Scientist: How does a minibinder cover greasy side chains on a helical surface while also accommodating the acids and bases around them? That is the problem at this site on a DUF4404 family protein from Desulfobacterales.

The target sequence is MLKHTLEKIETKIKYSPNIPKDKKKEYFELLNELNADINELSKTQKETAESIKGFTKISAHEATRDQIDPNLVRISLEGLSSSVKELHASYPKLVNTVNSICSFLSKIGI

The starting binder is MPRLSPRDQRKYGRLARRALRENARLRRKLKALLASGPDYDPHDIYAMARYLLRRDFSGRYSREEIRLMGIALGQNREIIRREPD

Backbone model:
């Protein structure tokens, strides 16, 4: 399930003209880490894992549109960050991966 | 995302529509989401709707009611489209 969603996100990033090639590679590595972390999380917190997946998809889509709506980018990244807020103690690697993704997406548009 | 029974879809769809009528910020953001994402699926709508409902309505609806309202919006996005801007 998540792997399929991440593949859709990868396609959007791969064909985005605004993202340098080395930044695309870095982002894909973060997505792979996220996939592994989310698969583990889904064993015990399926709803939270689904929320992280959904907001990752929404955030990537909104950050890579031709005409960006800054309010939608902001709210989707807030949703992504919020989805991991209670996981700091139990899943610190996952939280760090999500924070790195949020940082990357907030800087798209160079 | 679980599916709601037809009865629960009607019940929580009505609650969701009421929340959209009462909160212009919620309504505008969900309408903008539908306009911007040509292929957002029900899960995507659910994720955003649940987040916005919890942020704006946690004092009025329980967490479970908010979850079910979000599912209802994901299952029937026409609730969002039919509300005036």
């Amino acid at each position: 399930m998540l792997k399929h969603t991440l593949e859709k996100i990868e396609t959007k990033i791969k064909y985005s003209p605004n993202i340098p090639k080395d930044k695309k590679k870095e982002y894909f590595e973060l997505l792979n880490e996220l996939n592994a972390d989310i698969n583990e999380l889904s064993k015990t917190q399926k709803e939270t894992a689904e929320s992280i997946k959904g907001f990752t998809k929404i955030s990537a889509h909104e950050a890579t549109r031709d005409q960006i709506d800054p309010n939608l980018v902001r709210i989707s990244l807030e949703g992504l960050s919020s989805s991991v807020k209670e996981l700091h103690a139990s899943y610190p690697k996952l939280v760090n991966t999500v924070n790195s993704i949020c940082s990357f997406l907030s800087k798209i548009g160079i | 995302m679980p599916r709601l029974s037809p009865r629960d879809q009607r019940k929580y769809g009505r609650l969701a529509r009421r929340a959209l009528r009462e909160n212009a910020r919620l309504r505008r953001k969900l309408k903008a989401l539908l306009a911007s994402g040509p292929d957002y699926d029900p899960h995507d709508i659910y994720a955003m709707a649940r987040y916005l409902l919890r942020r704006d309505f946690s004092g009025r609806y329980s967490r479970e009611e908010i979850r079910l309202m979000g599912i209802a919006l994901g299952q029937n996005r026409e609730i969002i489209r039919r509300e005036p801007d």

Colleague: Every structure here, and every gain, loss or tie, is computed rather than measured.

Scientist: What are the binder mutations S36L and Y51T likely to do to binding?

Colleague: Likely diminish it, so the starting binder remains the working design. In binder helix 2, Leu36 trades serine's hydrogen bonds to target Glu62 and Arg65 for packing against Ile58 and Leu72. In helix 3, the shorter Thr51 keeps target Phe55 and bonds to Ser51, but loses Ile75, Glu78, Gly79 and Ser82. The pose shifts, and either mutation could be responsible.

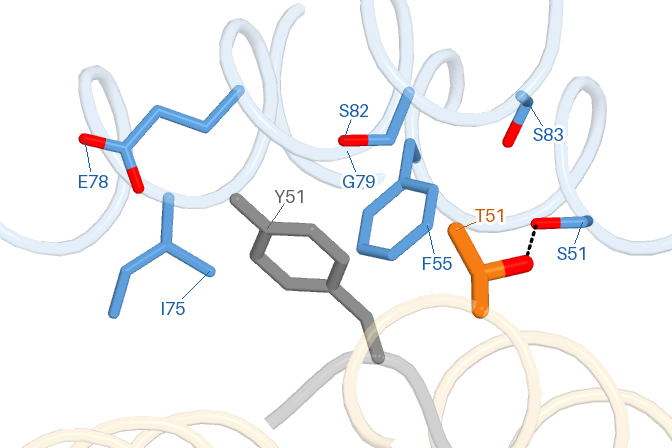
Y51T, with the old side chain gray, the new one orange, and target residues including Ser51, Phe55 and Ile75 blue. The close-ups each come from a single predicted structure, whose polar contacts are dashed; the text goes by what most predictions agree on, which may be fewer bonds.

Scientist: Does L52A weaken the interaction?

Colleague: Yes, the predicted interaction is far weaker. Binder Leu52, in helix 3, rests against target Ile75, and with alanine no reliable pose emerges. A methyl group is probably too small to cover that nonpolar surface.

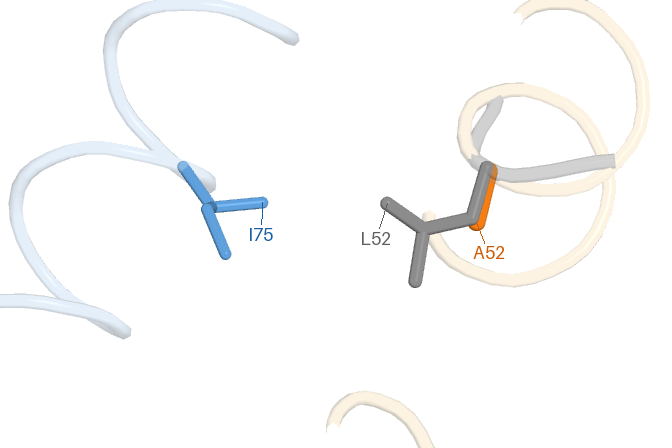
L52A beside target Ile75.

Scientist: I'm thinking about Y51H. Is it worth it?

Colleague: Probably, yes. A gain in binding is predicted, and it joins the working design. Histidine keeps a ring against target Phe55, touches Ser83 and hydrogen-bonds to Ser82. The binder shifts, pairing its Lys29 with target Glu78 but losing its Ser36 hydrogen bonds. A compact polar ring may suit this partly polar patch.

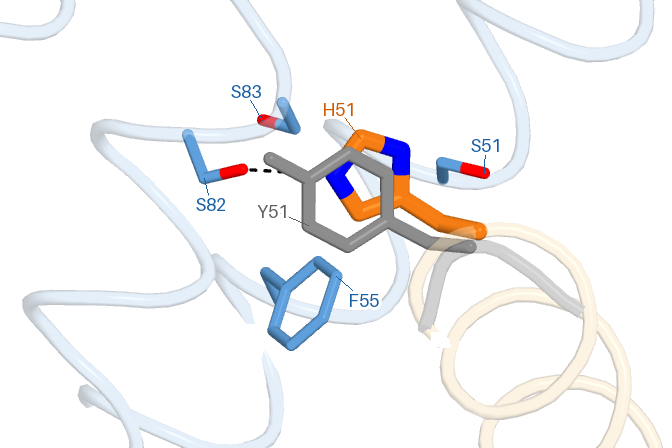
Y51H near target Ser51, Phe55, Ser82 and Ser83, with the old binder laid onto the new pose.

Scientist: Does D41E undermine what the working design does well?

Colleague: Yes, severely, in the prediction. In this pose, neither aspartate nor the longer glutamate at this loop position holds a steady target contact, so the contacts don't explain the loss.

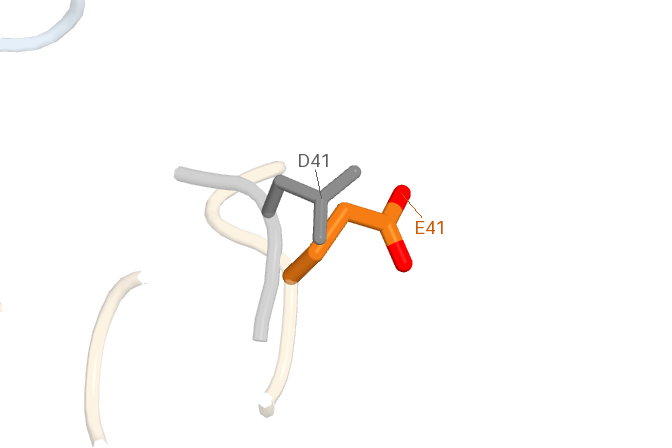
D41E, with no target residue close enough to draw.

Scientist: Do K29E and N76D improve recognition of the target?

Colleague: Yes, predicted recognition improves, and both are kept. In binder helix 2, Glu29 gives up lysine's salt bridge to target Glu78, bonds to Asn71 and stays against Ile75. The pose shifts, bringing binder Ala32 onto target Leu72 and letting binder Ser36 bond to target His61 and Glu62. An acid may sit more comfortably near target Arg74, though the loop mutation N76D could contribute even without a steady contact.

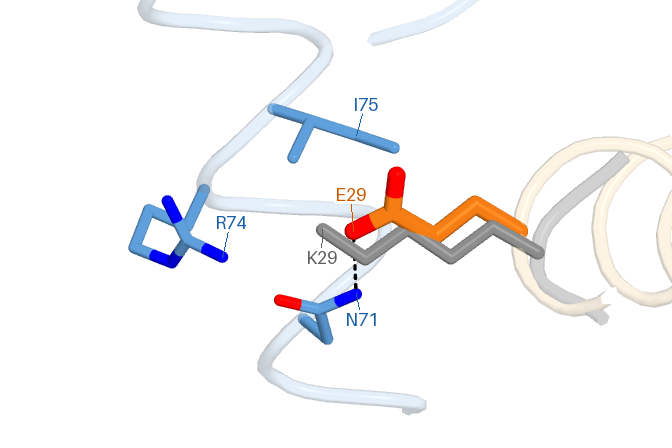
K29E near target Asn71, Arg74 and Ile75, with the old binder laid onto the new pose.

Scientist: Could L33M and Y46L boost affinity?

Colleague: No, binding likely stays level, and neither is kept. In binder helix 2, Met33 settles against target Ile58, which leucine only grazes. In helix 3, Leu46 loses tyrosine's hydrogen bond to target Glu47, and binder Arg50 lets go of target Glu47 and Ser51. Gains and losses may cancel.

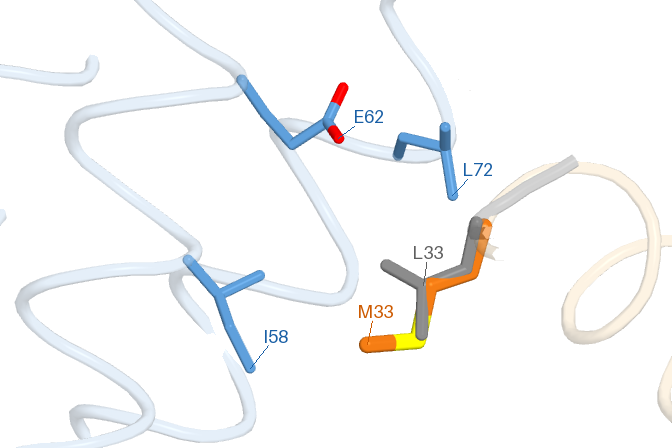
L33M near target Ile58, Glu62 and Leu72.

Scientist: What are L34V, D41E and Y46F likely to do to binding?

Colleague: Likely enhance it, and all three carry forward. Binder Phe46, lacking the hydroxyl, lies against target Glu47 instead of bonding to it. Binder Asp41 by now pairs with target Lys57, and glutamate preserves that bridge. Binder Val34 has no steady contact, but its neighbour Leu33 gains target Ile58. No mutation can take sole credit, though D41E's earlier cost seems to depend on context.

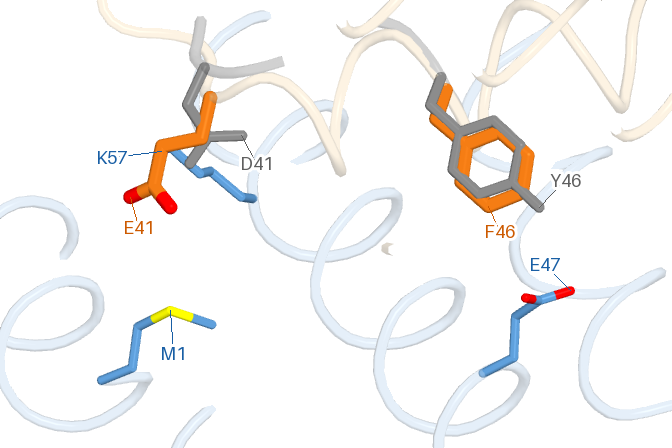
D41E and Y46F with target Met1, Glu47 and Lys57.

Scientist: Do D39K and E41A weaken the interaction?

Colleague: Yes, it is predicted to weaken. The binder loop loses its Asp39 backbone hydrogen bond and Glu41 salt bridge to target Lys57, and binder Ser36 releases target His61. Removing acids and adding a base beside a lysine is plausibly unfavorable.

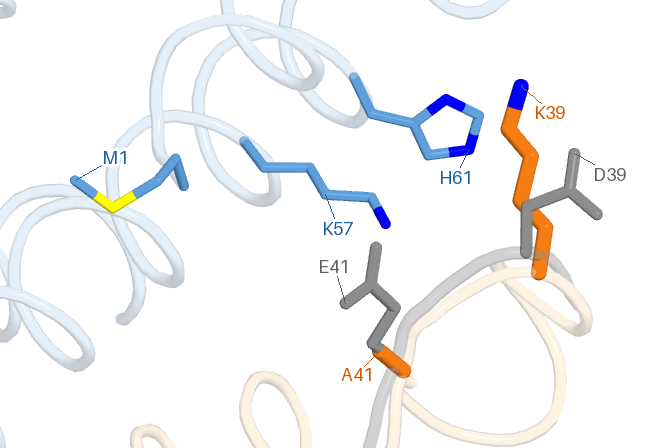
D39K and E41A with target Met1, Lys57 and His61.

Scientist: Are S36Y, H43N and H51M worth making together?

Colleague: Probably not; binding is predicted to fall. Binder Tyr36 leans on target Arg65, replacing serine's hydrogen bonds to His61, Glu62 and Arg65. Binder Asn43 trades target Met1 for Glu50, and binder Met51 trades target Glu78 for Ile75. The lost serine network is a plausible cause, but this trial doesn't isolate it.

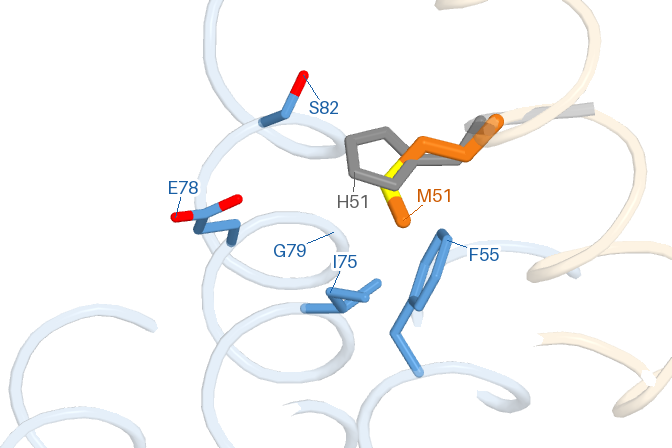
H51M among target Phe55, Ile75, Glu78, Gly79 and Ser82.

Scientist: Does L33K undermine the working design?

Colleague: Yes, predicted binding drops sharply, with no dependable pose. Binder Leu33 covers target Ile58, and lysine would probably bury a charge against that hydrocarbon.

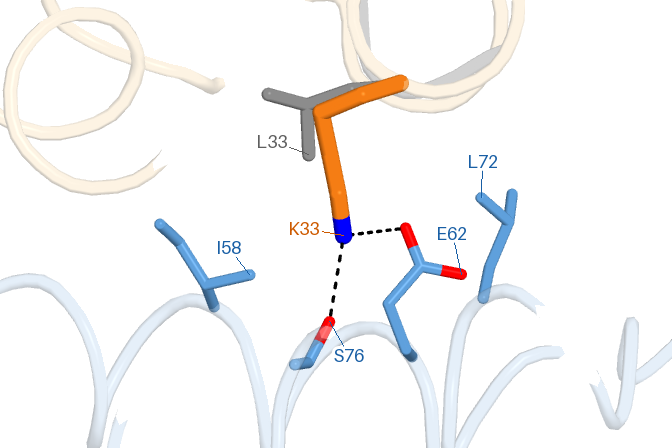
L33K near target Ile58, Glu62, Leu72 and Ser76.

Scientist: Do S36E and M48F improve recognition?

Colleague: No, modelled recognition worsens. Binder Glu36 forms a salt bridge with target Arg65 but gives up serine's network. In binder helix 3, Phe48 keeps target Ile58 and Ile75 and adds Leu72, while losing Phe55 and Ser76. Flexible methionine may fit better than a rigid ring, though either mutation could carry the cost.

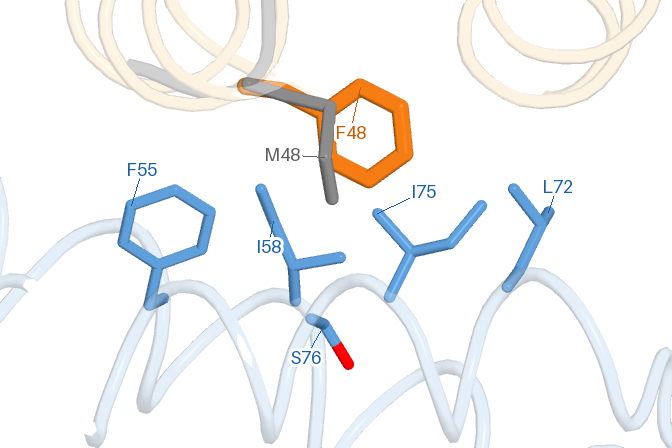
M48F among target Phe55, Ile58, Leu72, Ile75 and Ser76.

Scientist: Could E29Y and F46N boost binding?

Colleague: No, they likely reduce it greatly. Binder Tyr29 touches target Asn71 and Ile75 without glutamate's hydrogen bond, and the smaller binder Asn46 leaves target Glu47. Binder Ala32 and Ser36 also lose target Leu72 and His61, respectively. New contacts elsewhere apparently don't compensate.

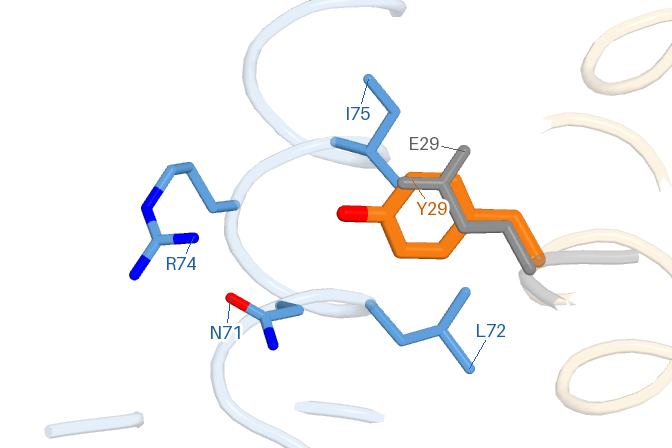
E29Y near target Asn71, Leu72, Arg74 and Ile75.

Scientist: What's R67M likely to do to binding?

Colleague: Likely diminish it. Arg67, in binder helix 4, forms a salt bridge with target Glu47 that neutral methionine cannot replace. Binder Leu33, Asp39 and Phe46 lose contacts too, suggesting that the bridge steadies the wider interface.

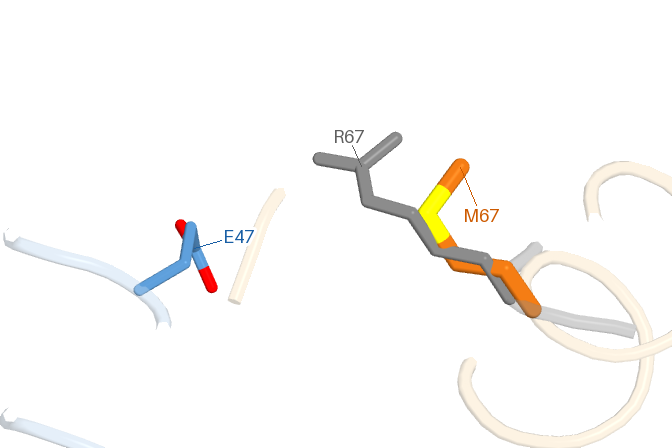
R67M beside target Glu47.

Scientist: Do D44S and F46S weaken the interaction?

Colleague: Yes, a weaker interaction is expected. In binder helix 3, Ser44 touches target Gly54 and Ile58 but lacks aspartate's bridge to Lys57. Binder Ser46 and Arg50 both lose target Glu47. Either region could account for the decline.

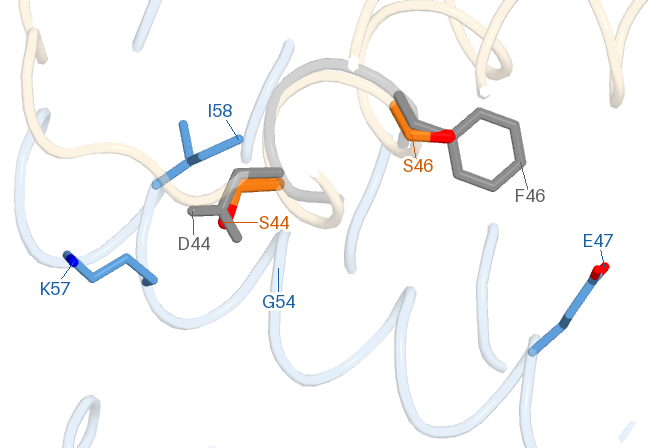
D44S and F46S with target Glu47, Gly54, Lys57 and Ile58.

Scientist: I'm considering P2F, L33I and L52F. Worth it?

Colleague: Probably not; binding is predicted to fall steeply. Binder Ile33 meets target Ile75 instead of Ile58, while the bulkier binder Phe52 stays on Ile75. Binder Phe2, in a loop, has no lasting contact. Binder Glu29 loses target Asn71, and binder Arg25 approaches the like-charged target Arg74. Altered packing may distort the fit, but the mutations can't be separated.

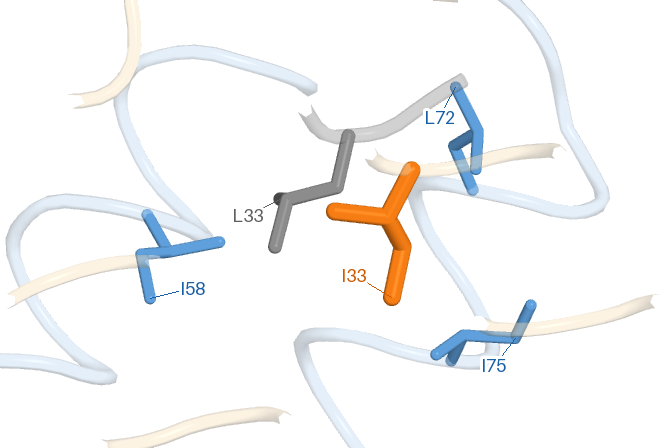
L33I near target Ile58, Leu72 and Ile75.

Scientist: Does D39Q undermine the working design?

Colleague: Yes, according to the prediction. Binder Gln39 bonds to target His61 in place of the backbone bond to Lys57. That histidine also gains binder Tyr40 and loses binder Ser36. The rearrangement, or the lost negative charge, may be the cost.

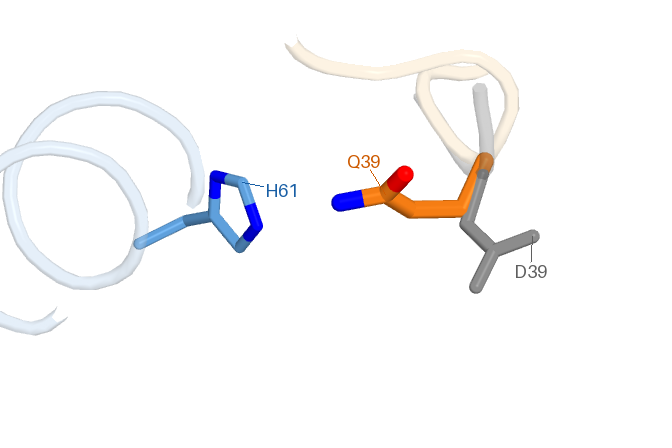
D39Q beside target His61.

Scientist: Does D44I improve recognition?

Colleague: No, computed recognition worsens. Isoleucine still lies against target Lys57 and Ile58, but the salt bridge to Lys57 disappears, as does the one from binder Glu41. Binder Glu29 gains a bridge to target Arg74, apparently not enough. Charge seems to matter here beyond packing.

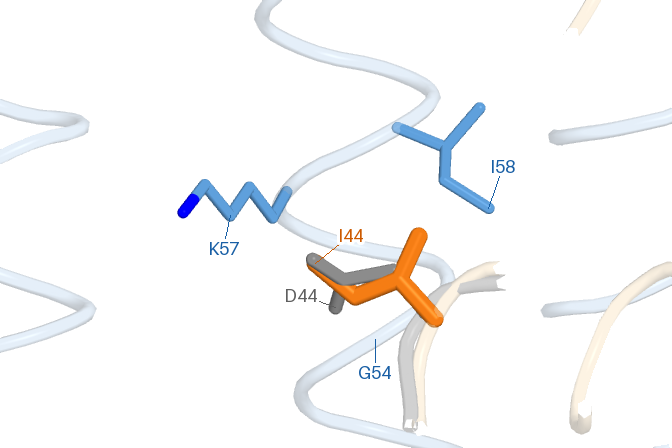
D44I near target Gly54, Lys57 and Ile58.

Scientist: Could S36K and R67Q boost affinity?

Colleague: No, they likely reduce it sharply. Binder Lys36 replaces serine's hydrogen bonds with a positive charge beside target Arg65, while binder Gln67 offers target Glu47 a hydrogen bond instead of a salt bridge. Repulsion and lost attraction may add up.

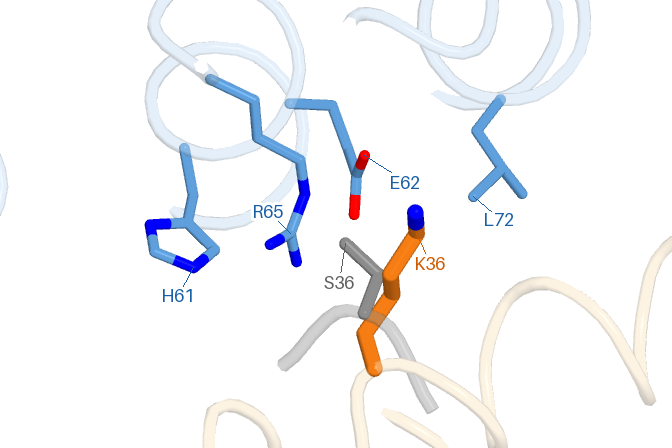
S36K near target His61, Glu62, Arg65 and Leu72.

Scientist: What's L52I likely to do to binding?

Colleague: Likely nothing, so leucine stays. Isoleucine still covers target Ile75, suggesting that a similarly sized aliphatic group suffices. The bonds from binder Ser36's side chain to target His61 and from binder Asp39's backbone to target Lys57 disappear without evident cost.

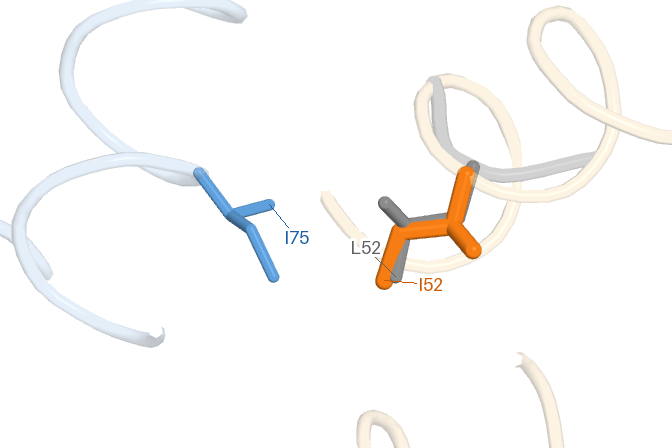
L52I beside target Ile75.

Scientist: Which design comes out best overall?

Colleague: The one carrying K29E, L34V, D41E, Y46F, Y51H and N76D, which is predicted to bind far better than the start, with a confidently modelled interface.

Its sequence is MPRLSPRDQRKYGRLARRALRENARLRRELKALVASGPDYEPHDIFAMARHLLRRDFSGRYSREEIRLMGIALGQDREIIRREPD

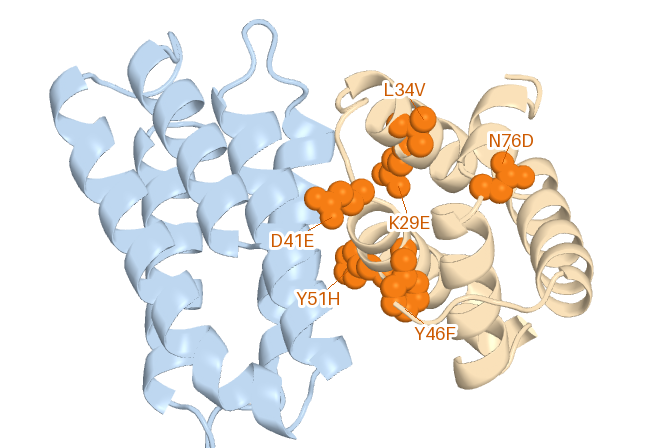
The final complex, with the target pale blue, the binder pale orange and side chains that differ from the start as orange spheres.

Scientist: So what does this target want from a binder?

Colleague: The predictions favor a nonpolar centre, with binder Ala32, Leu33, Ala47, Met48 and Leu52 covering target Phe55, Ile58, Leu72 and Ile75. Binder position 52 takes leucine or isoleucine, and position 51 does better with histidine than tyrosine.

Around that centre, they favor matched polar groups: acids at binder positions 39, 41 and 44 near target Lys57, and binder Arg67 opposite target Glu47. Small binder Ser36 fits among target His61, Glu62 and Arg65, although its replacements all come with other mutations. Binder Glu29 and Phe46 are likewise supported only in combination.

They disfavor lysine at binder position 33, alanine at 52, removing the charge at 39, 44 or 67, and probably bulk or positive charge at 36. Even a conservative mutation such as D41E needs judging in the design that carries it.